Substitutions in a minibinder against a Pseudomonas NUDIX protein

The target is a NUDIX domain-containing protein from the Pseudomonas putida group.

Target sequence: MKQRATVICRRGRQLLFVRRGKSRWNLPGGRPMRSESLMQAAFRELEEETGMKPAEMLLIARFETLSVEHFVSVADFDKDYFAPMPLSEITACKWFSDDAKGLRLTTDSELILRTFRKDIRTI

Starting minibinder sequence: MISDDTRLLMPFEEDGELYVLDDSDPDEINIYRFEEASPATQRLIRRLLSGPFKFVSKDEYFAARLRR

Predicted starting complex, target first:
Amino acid sequence: MKQRATVICRRGRQLLFVRRGKSRWNLPGGRPMRSESLMQAAFRELEEETGMKPAEMLLIARFETLSVEHFVSVADFDKDYFAPMPLSEITACKWFSDDAKGLRLTTDSELILRTFRKDIRTI
Amino acid sequence: MISDDTRLLMPFEEDGELYVLDDSDPDEINIYRFEEASPATQRLIRRLLSGPFKFVSKDEYFAARLRR
């Protein structure tokens, strides 16, 4: 089963999503390299995709879908932090309301958010 | 490369106690009791504990690397 470091970035009640071309929106993240931990992969992928470097990242959950083992981290950002930059293969980054209403998400991102929605809002 | 200012942390429970694993430095993993974490980190972890969330265990975290 493939492993993915997956990141929930929060700014108030907004969550960050990234997109390649015209694909569905996804949570930032990617596969860990052989030489790094899952937490290191989460930080690296977020920076590579968006240029953002949070002060803290907390790995909070393991979440398994049919094909992917997600290790989910959370990172908080102030509203005056600089805007995410679509980098590498990413063509757009956007902060959306945490209910993600009207947003076409990847299946795994939708499942993760439905599972953790209450916890994301609490913290 | 990880910034000097960035902390990569994982709270975990073991034998009824709460710990924090700090994996910020690739050459040095540190584990300490929740009470030894900074006040800011403690506040964040407490908010996570208020949900129905089950943290990743220490063994599960390290085993994930072996499965790659």
């Amino acid at each position: 089963m493939k492993q993915r470091a997956t990141v929930i970035c929060r700014r108030g009640r907004q969550l960050l999503f990234v997109r390649r071309g015209k694909s569905r929106w996804n949570l930032p993240g990617g596969r860990p390299m052989r030489s790094e931990s899952l937490m290191q992969a989460a930080f690296r992928e977020l920076e590579e995709e968006t240029g953002m470097k949070p002060a803290e990242m907390l790995l909070i959950a393991r979440f398994e879908t049919l094909s992917v083992e997600h290790f989910v981290s959370v990172a908080d950002f102030d509203k005056d932090y600089f805007a995410p930059m679509p980098l590498s293969e990413i063509t757009a980054c956007k902060w959306f309301s945490d209910d993600a209403k009207g947003l076409r998400l990847t299946t795994d991102s939708e499942l993760i958010l439905r599972t953790f929605r209450k916890d994301i809002r609490t913290i | 490369m990880i910034s000097d200012d960035t902390r990569l942390l994982m709270p975990f429970e073991e034998d009824g106690e709460l710990y924090v694993l700090d994996d910020s430095d690739p050459d040095e993993i540190n584990i300490y009791r929740f009470e030894e974490a900074s006040p800011a980190t403690q506040r964040l972890i407490r908010r996570l504990l208020s949900g129905p969330f089950k943290f990743v265990s220490k063994d599960e975290y390290f085993a994930a690397r072996l499965r790659r």

None of these binders has been made or assayed, and every structure and binding effect described is a prediction.

The first round changes M to L at position 10 and V to Q at position 56, and the binder is predicted to bind much worse. Originally, binder M10 rests on target M39 and L59, and binder V56 on target A61 and R62. The variant yields no reliable model of the complex. Either a branched side chain at 10 or a polar one at 56 could be the cause. The starting design remains the running best.

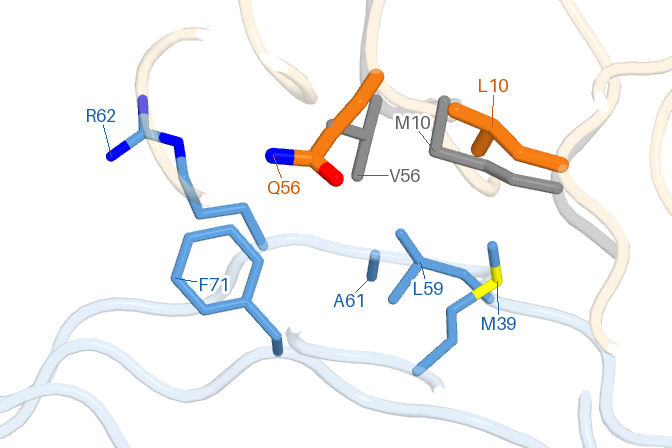
M to L at 10 and V to Q at 56, near target M39, L59, A61 and R62, with old side chains in gray, new ones in orange and target residues in blue. Here and below, any dashes link polar atoms that lie close in one sampled model; a bond that most other predictions lack is treated as absent in the text.

Round 2 substitutes M to F at position 10 and P to Y at position 52. Predicted binding is greatly reduced, and both are dropped. Binder F10 keeps target L59 but loses M39, while Y52 only grazes target D119, which the proline lay against. Neighbouring binder F53 also leaves target A61 and F116. A rigid ring may fit position 10 less well than flexible methionine, although the tyrosine could share the blame.

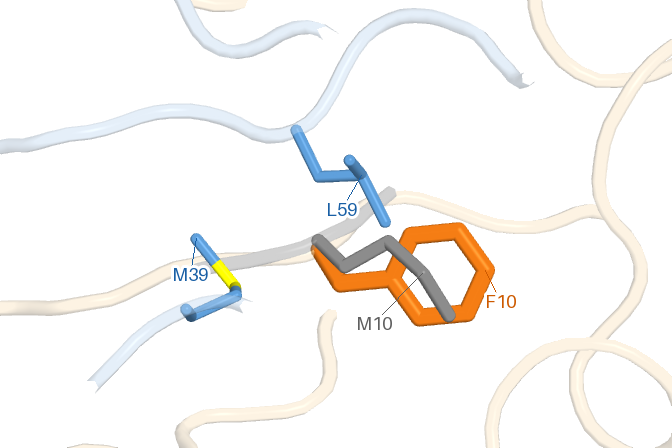
M to F at position 10, with target M39 and L59.

In round 3, K to M at position 54 leaves predicted binding essentially unchanged. The binder's lysine only brushes target I60, and methionine finds no lasting partner, so this loop side chain probably contributes little. Lysine stays.

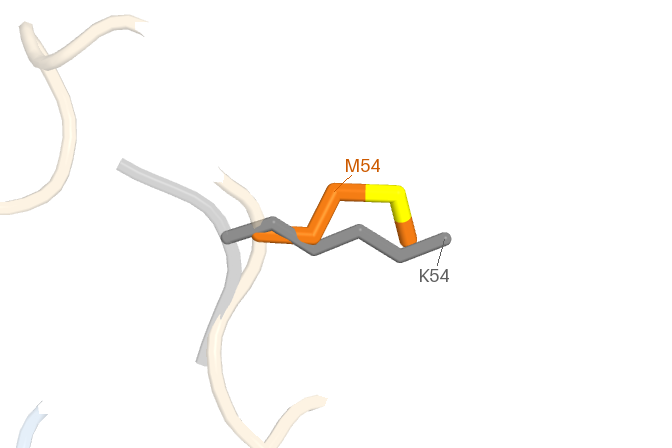
K to M at position 54, with no target residue near enough to draw.

Round 4 pairs I to T at position 2 with K to L at position 58, and the modelled interaction gets stronger. Binder position 2 skims target F43 before and after, and position 58 has no stable contact in either form. Elsewhere, binder S3, T6 and L21 gain packing against target F43, P54 and M39, respectively, while binder L8 loses F43. Any benefit appears indirect and cannot be assigned to one substitution. This variant becomes the running best.

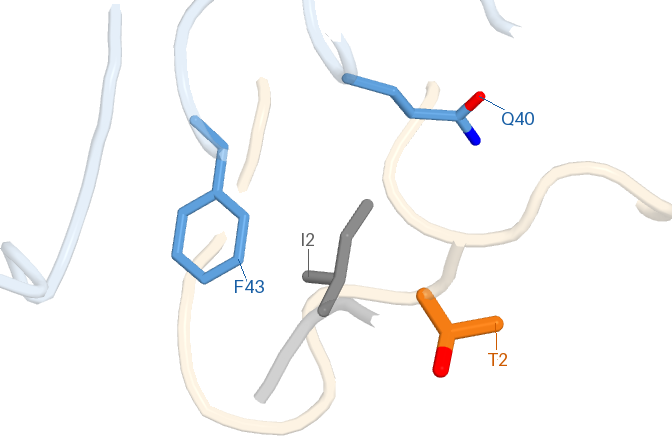
I to T at position 2, with target Q40 and F43.

Round 5 tries Y to F at position 61, which is predicted to be deleterious. The binder's tyrosine, in its second helix, hydrogen-bonds to target S37 and lies against L38, M39 and L59. Phenylalanine retains only M39 and L59. Since the two differ by just a hydroxyl, that group plausibly helps seat the ring at the polar edge of this hydrophobic patch. Tyrosine is kept.

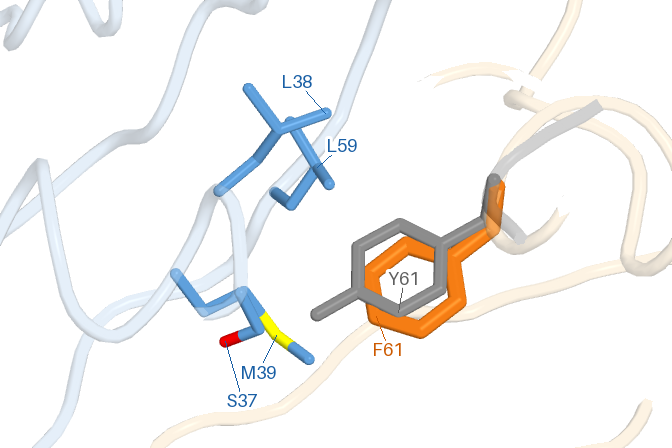
Y to F at position 61, with target S37, L38, M39 and L59.

Round 6 combines I to G at position 45, R to E at position 47 and R to Y at position 68. The variant is predicted to bind worse and is set aside. Binder R47 had contacted target T122 and I123; glutamate instead forms a salt bridge with target R10, but sits near the like charge of D76. Binder Y68 covers target P32, R34 and E36 without the arginine's hydrogen bonds to the M33 and E36 backbone. Position 45 hardly reaches the target, though glycine could destabilize the binder's first helix. Any of these could contribute.

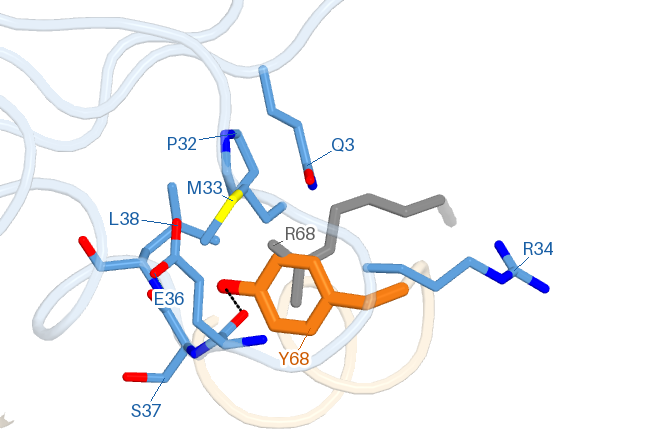
R to Y at position 68, with the old binder overlaid on the new pose, near target Q3, P32, M33, R34 and E36.

With L to V at position 44 and R to I at position 68 in round 7, predicted binding is reduced. Binder V44 touches target L58 and I123, as leucine did. Binder I68 lies along target P32, M33 and R34, but its side chain cannot donate the hydrogen bonds that arginine made. This suggests that the target loop prefers a donor, though valine's shorter reach and weaker helix preference may also matter. Neither is retained.

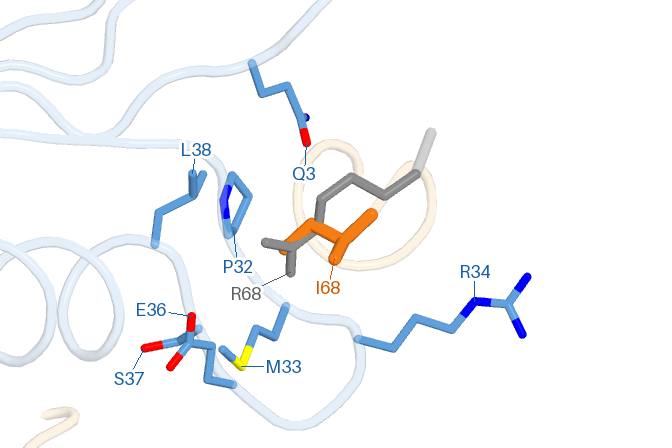
R to I at position 68, with target Q3, P32, M33, R34 and E36.

Round 8 brings R to M at position 47, Y to R at position 61 and R to T at position 65. The modelled interaction gets much weaker, and the running best stands. Binder M47 still touches target T122 but loses the hydrogen bond to its backbone, and T65 trades contacts with target S35 and E36 for L38. Binder R61 keeps none of the tyrosine's contacts. Replacing a ring with a charge beside target M39 and L59 is a likely cost, though it is not isolated here.

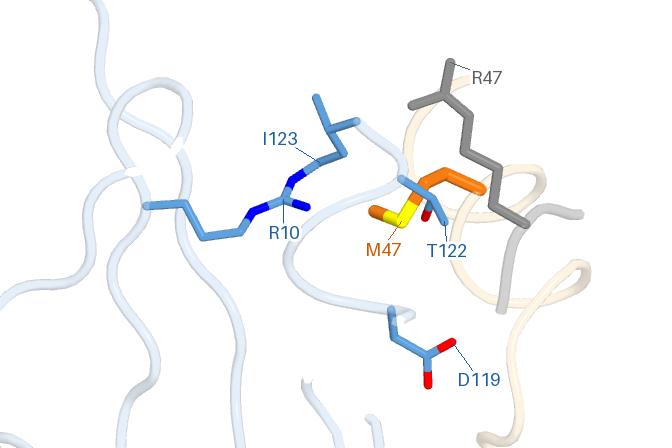
R to M at position 47, with target R10, D119, T122 and I123.

In round 9, L to Q at position 9 and L to F at position 44 are together predicted to be deleterious. Binder Q9 preserves the backbone hydrogen bonds to target M57 and L59 that join the binder's first strand to the target's sheet, but no longer leans on target E56. Binder F44 keeps target L58 and exchanges I123 for V74. Intact strand pairing seems insufficient to offset altered packing around it. Both leucines stay.

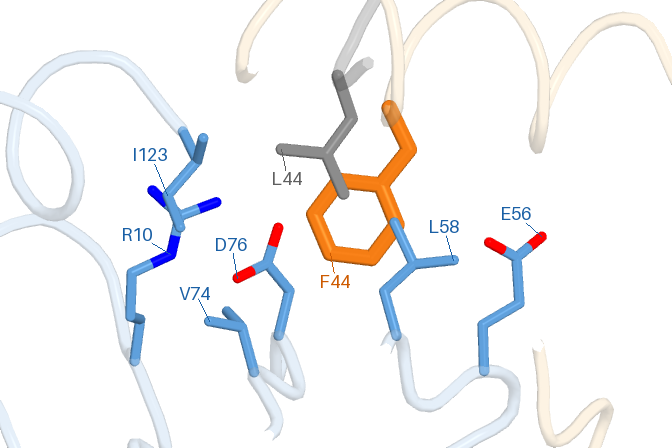
L to F at position 44, with target E56, L58, V74 and I123.

Round 10 makes L to A at position 8, L to K at position 21 and D to K at position 25, and predicted binding is sharply reduced. Binder L8 had nestled against target M39, Q40 and M57; alanine touches only M39 and F43. Binder K21 gives up M39, and position 25 stays clear of the target. Thinner hydrophobic cover around M39 is a reasonable explanation. All three are discarded.

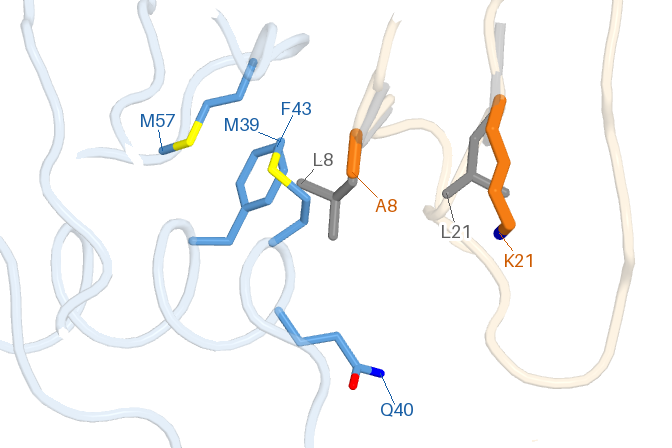
L to A at 8 and L to K at 21, with target M39, Q40, F43 and M57.

Round 11 introduces R to Q at position 7, P to I at position 26 and G to Q at position 51. The variant is predicted to bind far worse and goes no further. Binder Q7 maintains backbone pairing with target A55 and M57 but loses E56. The others add contacts: I26 with target S35, E36 and Q40, and Q51 with target D119 and T122. The contacts do not explain so large a drop, and removing a proline and a glycine might disturb the binder's own shape.

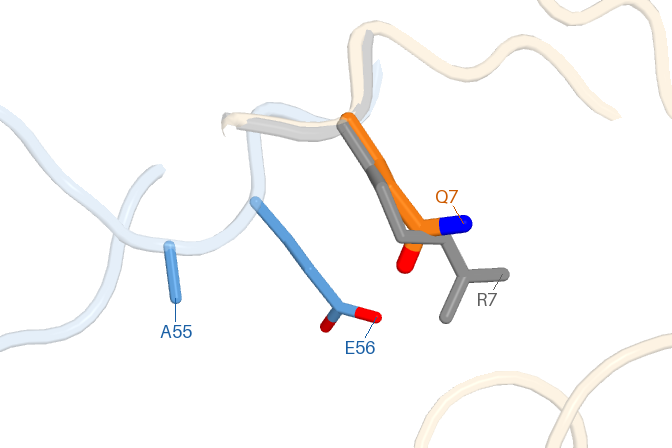
R to Q at position 7, with target A55 and E56.

For F to V at position 55 in round 12, the modelled interaction gets weaker. The binder's phenylalanine has only a glancing contact with target I60, and valine has no persistent one. So small a difference hardly accounts for the result; the ring may instead support the binder's fold. It remains in place.

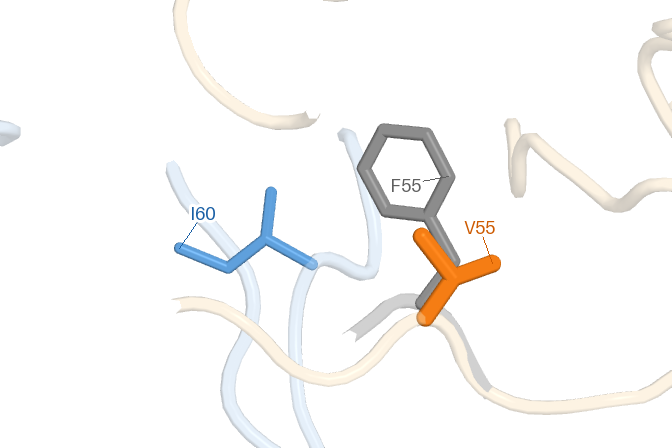
F to V at position 55, with target I60.

Round 13 changes L to Y at position 8, M to E at position 10 and P to E at position 52. Predicted binding is severely reduced, and none is adopted. No dependable pose emerges, so the new contacts are unknown. Tyrosine might crowd the site by target M39 and M57, while the glutamates would bring negative charge to a greasy surface at target L59 and to the vicinity of target D119.

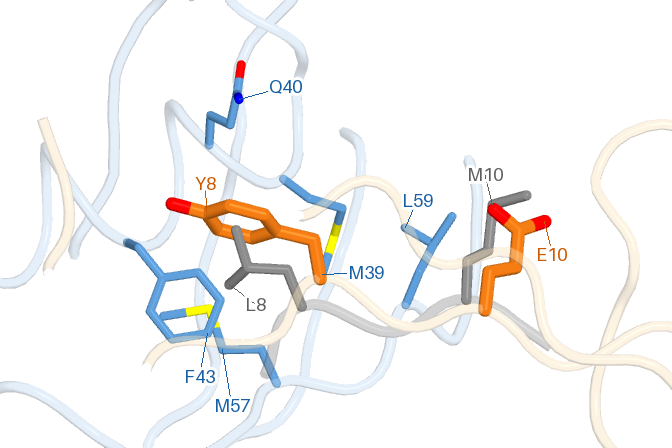
L to Y at 8 and M to E at 10, with target M39, Q40, F43, M57 and L59.

Round 14 tests P to G at position 52, which is predicted to be beneficial. Proline scarcely met target D119, and glycine makes no regular contact. Binder L8 regains target F43, while binder Y61 and R65 lose packing on target L38 and E36, respectively. The contacts offer no clear reason, but glycine may let this binder loop settle into a more comfortable shape. The new running best carries G52.

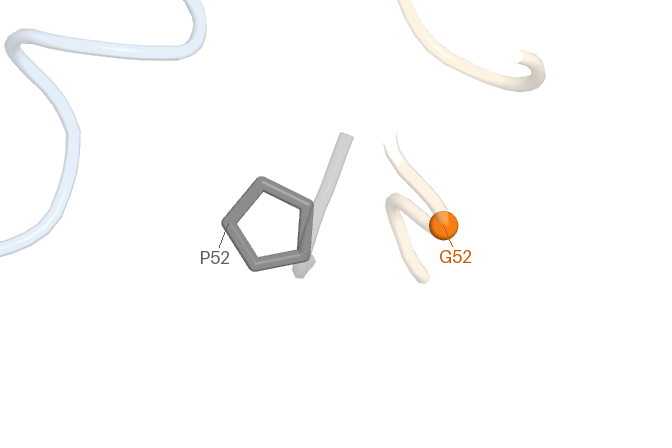
P to G at position 52, with the old binder overlaid on the new pose and no target residue near enough to draw.

In round 15, R to Y at position 7 is predicted to be neutral. Binder Y7 makes the same backbone hydrogen bonds to target A55 and M57 and adds packing on E56. The position seems to work mainly through its backbone, and arginine is kept.

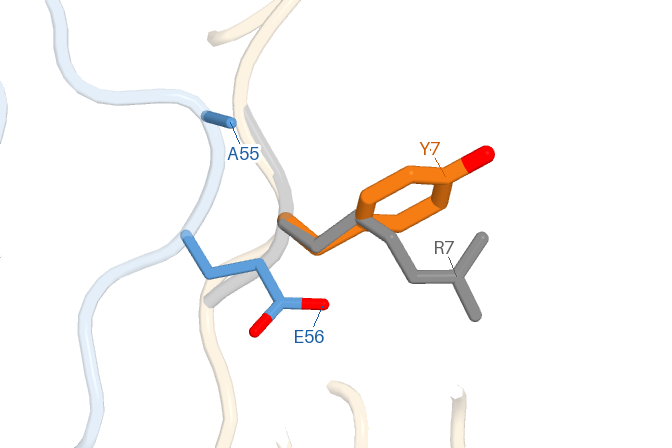
R to Y at position 7, with target A55 and E56.

Round 16 combines S to T at position 24, F to L at position 53 and R to E at position 65, and predicted binding is improved. Binder position 24 remains off the target. Binder L53 holds target I60, F116 and D119, losing only A61, so an aliphatic side chain appears adequate there. Binder R65 had hydrogen-bonded to the backbone of target R34 and S35; E65 instead lies against S37 and L38 and bonds to the L38 backbone, where a carboxylate can accept a hydrogen bond from the amide. Binder Y61 and R68 also gain L38, although Y61 loses its bond to S37, which is thus dispensable in this setting. Closer packing around L38 may explain the gain, but no substitution is isolated. All three enter the running best.

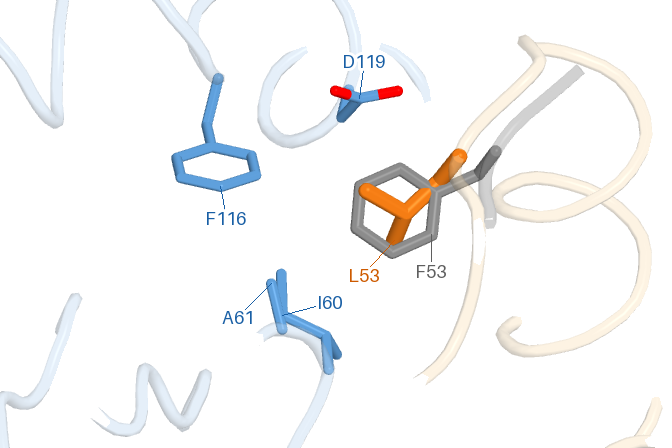
F to L at position 53, with target I60, A61, F116 and D119.

Round 17 makes R to V at position 7, with predicted binding about the same. In the running best, binder R7 forms a salt bridge with target E56. Valine gives this up but keeps the packing on E56 and the backbone pairing, suggesting that the charge adds little. The running best is unaltered.

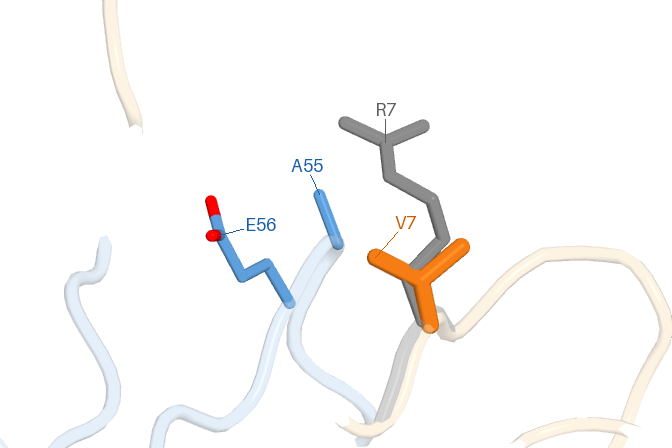
R to V at position 7, with target A55 and E56.

Round 18 applies T to S at position 6, L to F at position 48 and R to K at position 68, and the set is predicted to be neutral. Binder S6 keeps target F43 and the hydrogen bond to the P54 backbone, but sheds packing on P54 and E56. Binder F48 adds target L58 and V74 to the leucine's I60 and D119. Binder K68 loses target Q3 and M33 yet still donates a hydrogen bond to the E36 backbone. Gains and losses may cancel, and the set is not carried forward.

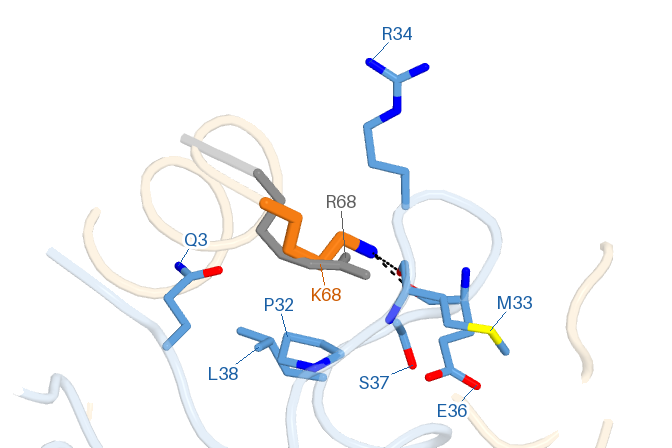
R to K at position 68, with target Q3, P32, M33, E36 and L38.

The best design overall comes from round 16. It carries T2, T24, G52, L53, L58 and E65, has a confidently modelled interface, and is predicted to bind much better than the start.

Final sequence: MTSDDTRLLMPFEEDGELYVLDDTDPDEINIYRFEEASPATQRLIRRLLSGGLKFVSLDEYFAAELRR

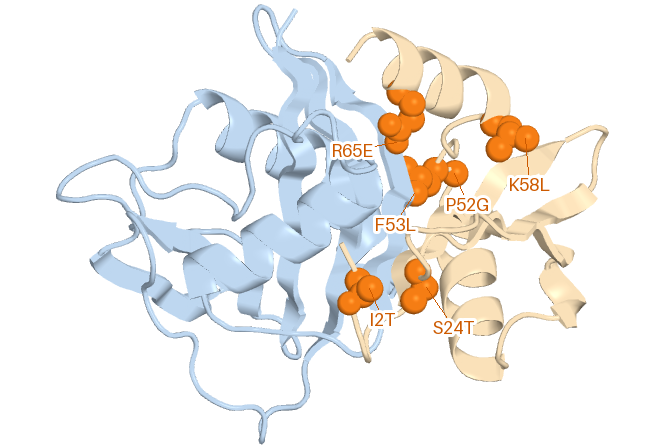
The whole final complex, with the target in pale blue, the binder in pale orange and side chains that differ from the start as orange spheres.

For this target, the predictions favor a binder strand whose positions 7 and 9 pair through the backbone with target A55, M57 and L59. The side chain at binder position 7 can vary, but L8 and M10 appear well matched to the hydrophobic surface around target M39, helped by Y61 with its hydroxyl. Nonpolar binder residues at 44, 48, 53 and 56 cover target L58, I60, A61 and F116, with leucine preferred at 44 and sufficient at 53. Along target residues 32 to 38, the models favor a long hydrogen-bond donor, arginine or lysine, at binder position 68, and accommodate glutamate at 65. Away from direct contact, they prefer glycine to proline at 52 and phenylalanine to valine at 55.

The predictions argue against placing charge on the patch around target M39 and L59, resizing binder L8 or replacing binder M10, although all these warnings rest on combined substitutions. Added contacts or salt bridges are no assurance of better predicted binding.